The target is an HK97 gp10 family phage protein, possibly just one domain of it.

Target sequence: MAGGSGRVRVDGLNKAVRALRKSGADMQDMSVLMHAIGMTVVLAARPEAPYLSGALQGTIRAGRGKTKAVVRAGSARVPYAGVEHYGWPAHNIPAHPFLTDALRSQQADIYDQLDRGLMAILAKNGLPD

Starting nanobody, numbered sequentially along its chain: EVQLVESGGGLVQAGESLRLSCAASGSISSFYLIGWYRQPPGKQREGVAAILRNGEIKYAESVKGRFAISKANAKNTVYLQMNSLRPEDTAVYYCKVETFDAEYWGQGTQVTVSS

Modelled complex:
């Protein structure tokens, strides 16, 4: 069986992470912001995920990384998340990229969260170098 | 690309004032930070004053009460009013802008304060 899980990573965050660190964000500040960005995608993805028993929706979760915002779907009990997300052409199962679509739909809100996060760190700390 | 041009530097005596200007090639209202940094002779560049996009103003402790930063968004210009100047304020003063993904610097203007 191809792919047990689906995942998406918010691209383009490397410069934001550098800016946050330059402005004095510690590891906890980074983790909180990355998780909040991931949760924005989670909340958008749940209504878009294929509804079978509701189990798939319950597996959609945000990671706890400090420099990356990653969202995943699937678990040992819900091994079909990858097939639903990426499709399986050999078995005539089309892709329904609910994580990717959710990320795309939330780009403006994600930039707004990054913006507010950077401003909060700058307001808290001294002049950046 | 943002271009920044500083002006207003010069030679003054201790206790006197100068006003620096920094003209930006584009709108300054959206920048995360616009402000002034300085490099004293033989030392590392250090922050002096900045305006954050939310309007909050930050100062280095050594200049609080003597320097005042302001901006005129319609003119895309930020100013640094420097009062009660001291010889230790002698430096090249740089205007800096931070955007989400880049920083831009002016070429600098010399301020020399004689005792």

Every structure and outcome here is a computer prediction of the interface, not a laboratory measurement.

## Round 1: Y32F

Does Y32F improve binding, or is it a liability? It is predicted to be a liability. The binder's Y32, in CDR1, hydrogen-bonds to the target's D115 and rests against D115, L118 and M119. With phenylalanine there, no reliable binding arrangement emerges. Only the hydroxyl is removed, which suggests that D115 needs a polar partner.

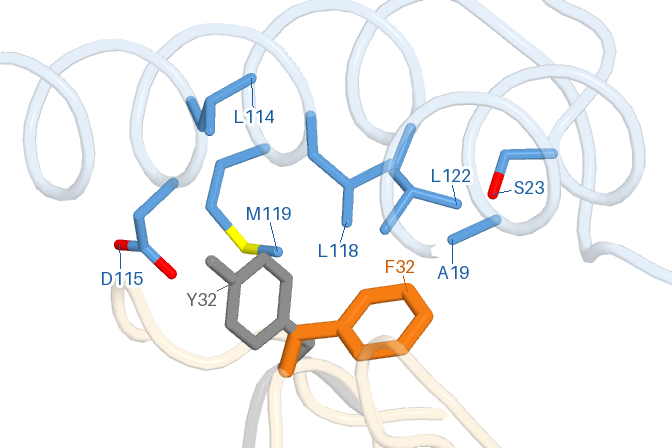
Y32F near the target's D115, L118 and M119, with the old side chain gray, the new one orange and target residues blue. These views use one predicted model apiece and draw its polar contacts as dashes; only those that persist from model to model count as bonds in the text.

## Round 2: K96W

Would dropping K96W mean missing a better binder? No, predicted binding declines. The binder's K96, in CDR3, hydrogen-bonds to the backbone of the target's D129, despite lying near the positively charged target residue K22. Tryptophan removes that repulsion, yet the variant cannot be placed with confidence. A rigid ring may be a poor substitute for a flexible hydrogen-bond donor.

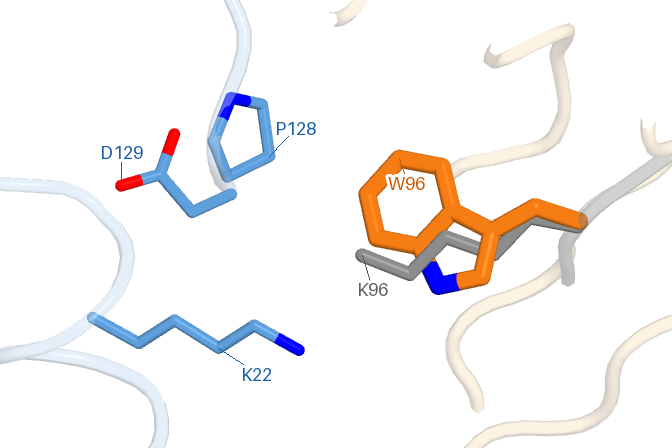
K96W laid onto the earlier design's pose, beside the target's K22, P128 and D129.

## Round 3: L52M

Is L52M a help, a hindrance or neither? A hindrance, according to the prediction. The binder's L52, in CDR2, sits against M119, L122 and A123 on a target helix. Methionine is also hydrophobic, but its variant has no dependable modelled fit. Perhaps this patch prefers leucine's branched shape.

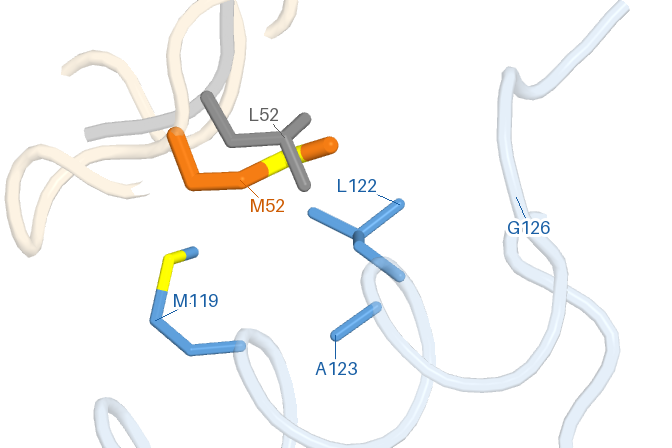
L52M beside the target's M119, L122 and A123.

## Round 4: K58Q

Would K58Q bind any differently from the current lead? Yes, it is expected to bind more weakly. The binder's K58, in CDR2, hydrogen-bonds to the backbone of the target's A123 and N125 and lies against A123 and L127, where a helix gives way to a loop. The glutamine variant's placement is uncertain. Exposed carbonyls at a helix end welcome positive charge, which the shorter, neutral glutamine lacks.

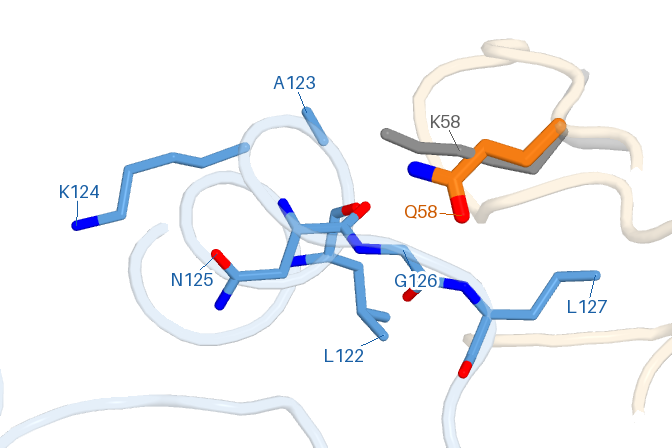
K58Q laid onto the earlier design's pose, beside the target's A123, N125 and L127.

## Round 5: L33M+F100V

Should L33M+F100V be carried forward? No, the pair is predicted to undermine binding. The binder's L33, in CDR1, touches the target's P128, while its F100, in CDR3, covers the target's A16 and L114. The new contacts cannot be read reliably. Valine offers less hydrophobic surface than phenylalanine, but this round cannot separate the substitutions.

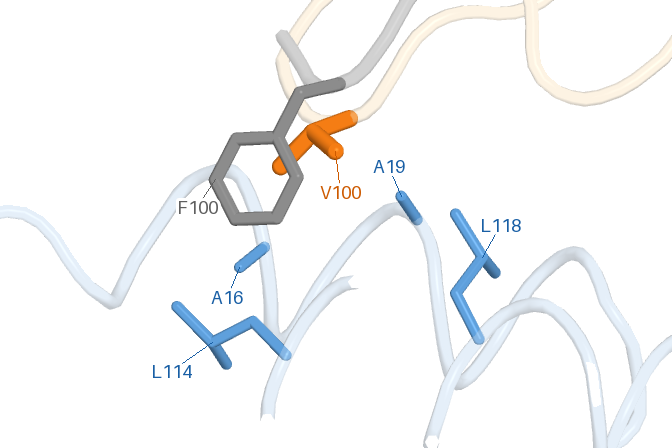
The F100V substitution near the target's A16, A19, L114 and L118.

## Round 6: L52A+D101N

Does L52A+D101N improve binding, or is it a liability? The prediction makes it a liability. Alanine removes most of the side chain that meets the target's M119, L122 and A123. Asparagine neutralizes the binder's D101, a CDR3 residue touching the target's positive K15. No trustworthy arrangement results, and either loss could be responsible.

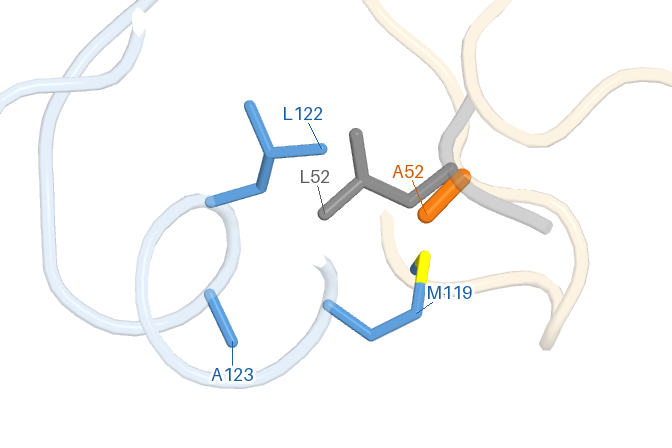
L52A laid onto the earlier design's pose, beside the target's M119, L122 and A123.

## Round 7: L52F

Would setting L52F aside mean missing a better binder? No, computed binding declines. Phenylalanine brings more bulk to the target's M119, L122 and A123, but the complex becomes uncertain. Taken with methionine and the alanine-containing pair, this suggests that shape matters more than hydrophobicity alone at binder position 52.

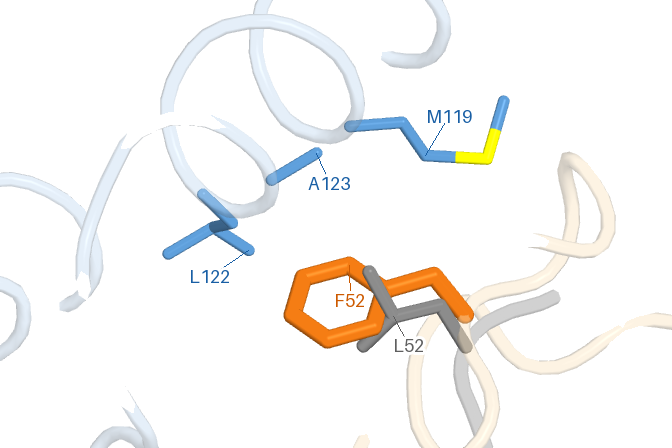
L52F beside the target's M119, L122 and A123.

## Round 8: K96R

What is the verdict on K96R: help, hindrance or neither? It is a predicted help, and the variant becomes the current lead. Lysine hydrogen-bonds to the backbone of the target's D129, whereas arginine reaches the backbone of both P128 and D129. Its broad guanidinium group plausibly suits this stretch of loop. The close approach to the target's K22 disappears in this model, as does the contact between the binder's E56 and the target's A123.

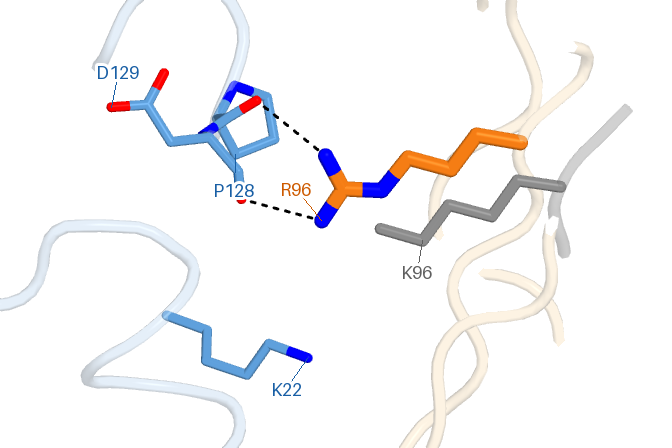
K96R beside the target's K22, P128 and D129.

## Round 9: Y32S+L33W

Would Y32S+L33W bind any differently from the current lead? Yes, more weakly in the prediction. The binder's Y32 hydrogen-bonds to the target's D115 and now lies along L122 as well as L118 and M119, while the binder's L33 meets the target's P128. The variant has no convincing placement. Serine may be too short, or tryptophan too bulky.

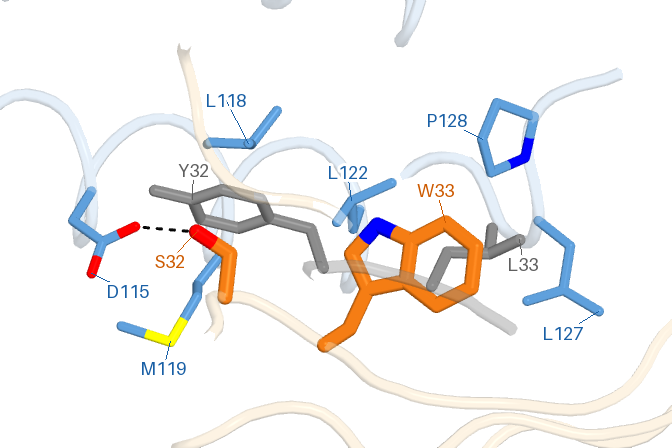
Y32S+L33W near the target's D115, L118, M119, L122 and P128.

## Round 10: L33V+D101N

Should L33V+D101N go into the next design? No, predicted binding falls sharply. Valine shortens the binder's reach toward the target's P128, and asparagine cannot keep the salt bridge that the binder's D101 now forms with the target's K15. The variant's position is unresolved. Both pairs containing D101N fare poorly, but neither isolates it.

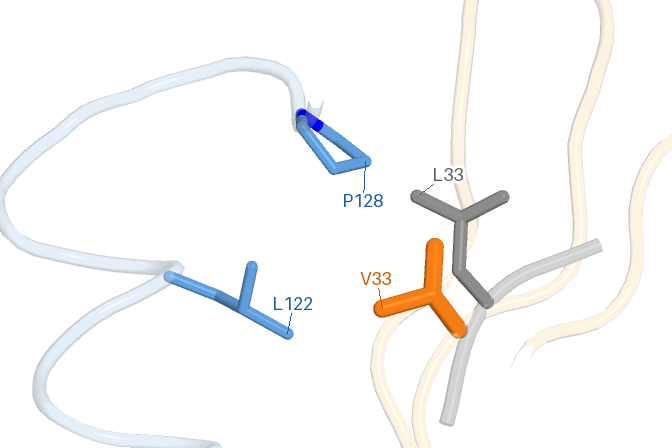
The L33V substitution beside the target's L122 and P128.

## Round 11: F100V

Does F100V alone improve binding, or is it a liability? It is a liability in the model. The binder's phenylalanine lies against the target's A16 and L114, whereas valine only grazes K15, A16 and A19. In this arrangement, the smaller side chain apparently cannot span the hydrophobic surface.

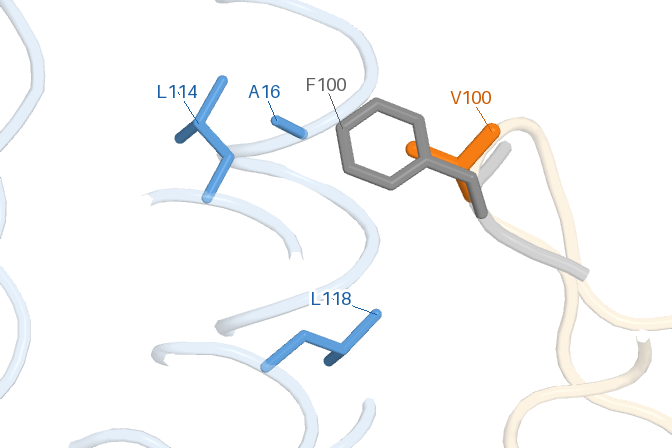
F100V near the target's A16, L114 and L118.

## Round 12: R96V+E103D

Would passing over R96V+E103D mean missing a better binder? No, binding is expected to decline. Valine's side chain cannot make arginine's hydrogen bonds to the backbone of the target's P128 and D129. Aspartate shortens the binder's E103, a CDR3 residue salt-bridged to the target's K22. No firm arrangement emerges. The loss of arginine is a plausible cause, though untested alone.

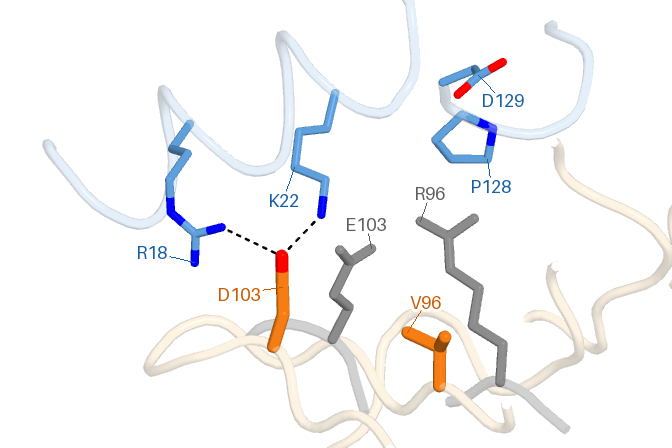
R96V+E103D near the target's R18, K22, P128 and D129.

## Round 13: E98L

Is E98L a help, a hindrance or neither? The prediction calls it a help, and the variant becomes the current lead. The binder's E98, in CDR3, forms a salt bridge with the target's K22 in the starting design, but after K96R it only brushes K22, S23, L122 and P128. Leucine settles against K22, probably suiting these partly nonpolar surroundings better than an unpaired charge. Elsewhere, the binder's L33 gains contact with the target's L122, and its L52 loses contact with the target's A123.

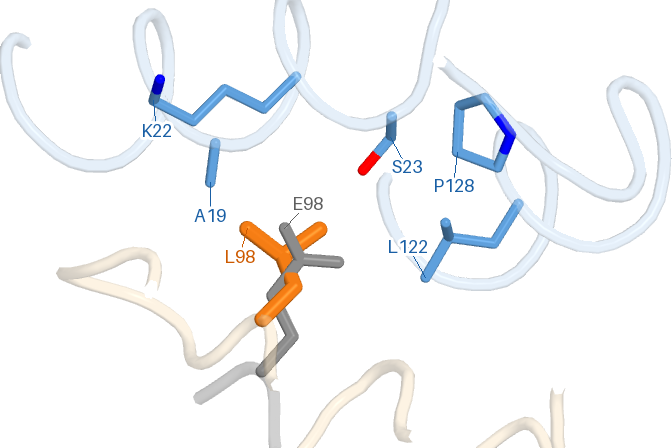
E98L among the target's A19, K22, S23, L122 and P128.

## Round 14: Y32N+L33M

Would Y32N+L33M bind any differently from the current lead? Yes, it is predicted to bind more strongly, and it takes over as the current lead. Like tyrosine, the binder's N32 hydrogen-bonds to the target's D115 side chain and touches L118 and M119, but it also bonds to D115's backbone. The binder's M33 keeps contact with the target's P128. Both positions let go of the target's L122.

The surrounding interface shifts too. The binder's K58 picks up hydrogen bonds to the backbone of the target's L122 and N125, while its R96 moves close to the like-charged K22. The binder's L98, F100 and D101 lose contact with the target's K22, A16 and K15, respectively. The added hydrogen bonds may outweigh these costs, but neither substitution can be credited alone.

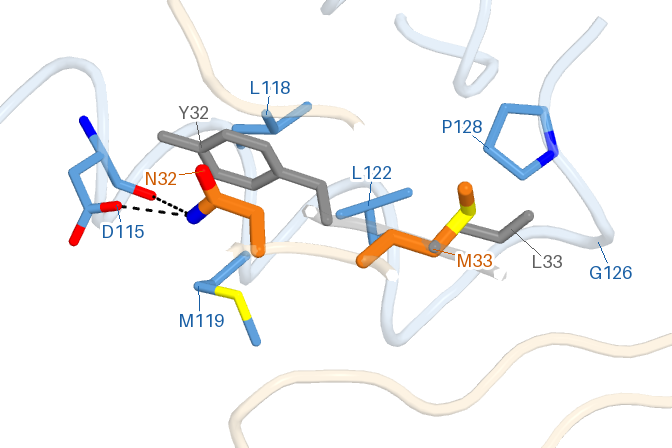
Y32N+L33M near the target's D115, L118, M119, L122 and P128.

## Round 15: E56W+F100V

Should E56W+F100V be carried forward? It is optional: predicted binding is about the same, so the current lead stays. In CDR2, the binder's E56 scarcely reaches the target's A123, while tryptophan rests against it. The binder's F100 now meets the target's Y111, L114 and D115 and makes a backbone-to-backbone hydrogen bond with A16. Valine keeps that bond and touches A16, Y111 and L114. Tryptophan may offset a loss, or the shifted interface may tolerate valine better.

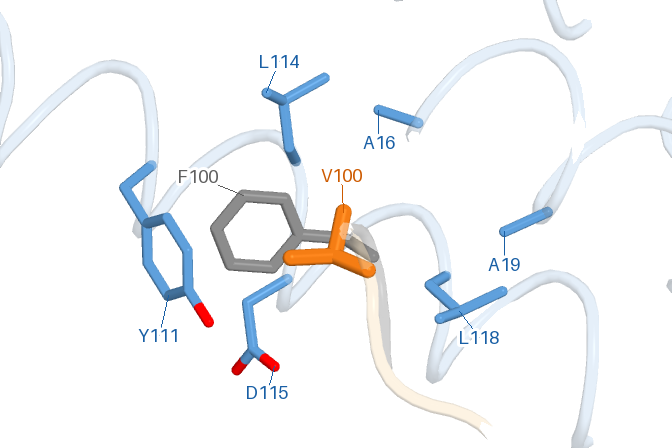
The F100V substitution near the target's A16, Y111, L114 and D115.

## Round 16: Y59Q+E103D

Does Y59Q+E103D improve binding, or is it a liability? Neither; it is computed to be neutral and is not kept. At binder position 59, in CDR2, tyrosine and glutamine both merely skim the target's L127. Aspartate at binder position 103 preserves the salt bridge to the target's K22, and the binder's F100 regains contact with the target's A16. Charge seems to matter more than length at 103, which points toward R96V as the problem in round 12.

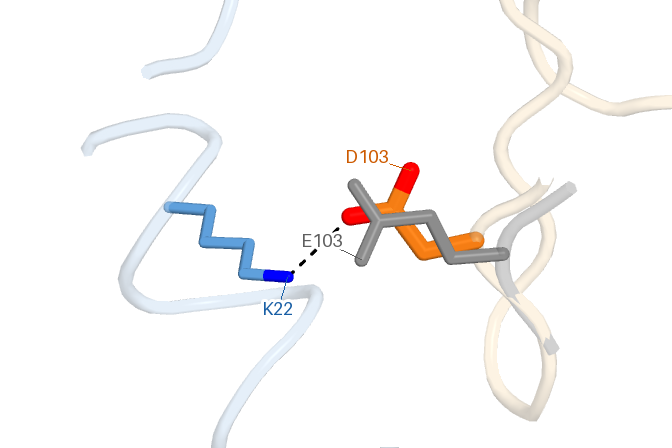
The E103D substitution beside the target's K22.

## What the target wants

The best design carries Y32N+L33M+K96R+E98L. It is predicted to bind far better than the starting nanobody, with moderate confidence in its modelled interface.

Final sequence: EVQLVESGGGLVQAGESLRLSCAASGSISSFNMIGWYRQPPGKQREGVAAILRNGEIKYAESVKGRFAISKANAKNTVYLQMNSLRPEDTAVYYCRVLTFDAEYWGQGTQVTVSS

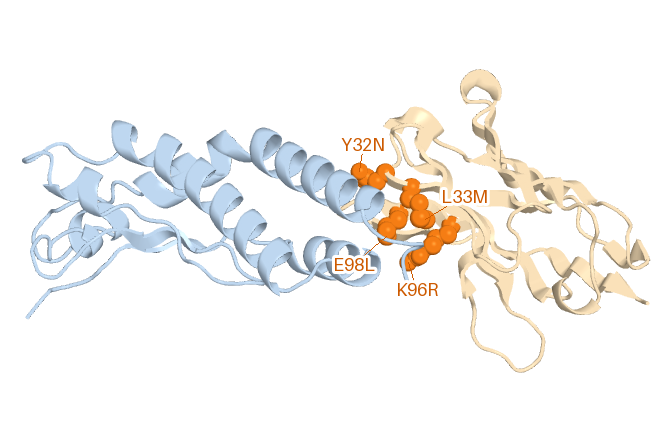
The whole final complex, with the target pale blue, the binder pale orange and side chains that differ from the start shown as orange spheres.

The predictions favor hydrogen-bond donors facing the backbone at the end of the target's chain. The binder's K58 engages L122, A123 and N125, its R96 engages P128 and D129, and its framework Y37 engages P128. The target's D115 is best served by polar partners: the binder's N32, tested alongside M33, and a salt bridge from its R53. The target's K22 pairs with either acidic residue at binder position 103.

Around these links, the predictions favor well-fitted hydrophobic side chains. The binder's L52 meets the target's L122 and A123, M33 meets P128, and L98 meets A19 and P128. Phenylalanine is the safer choice at binder position 100, against the target's Y111 and L114.

The predictions argue against removing the hydrogen-bonding group at binder position 32, neutralizing 58, putting hydrophobic residues at 96 or reshaping leucine at 52. D101N also warrants caution, although it is tested only in combination.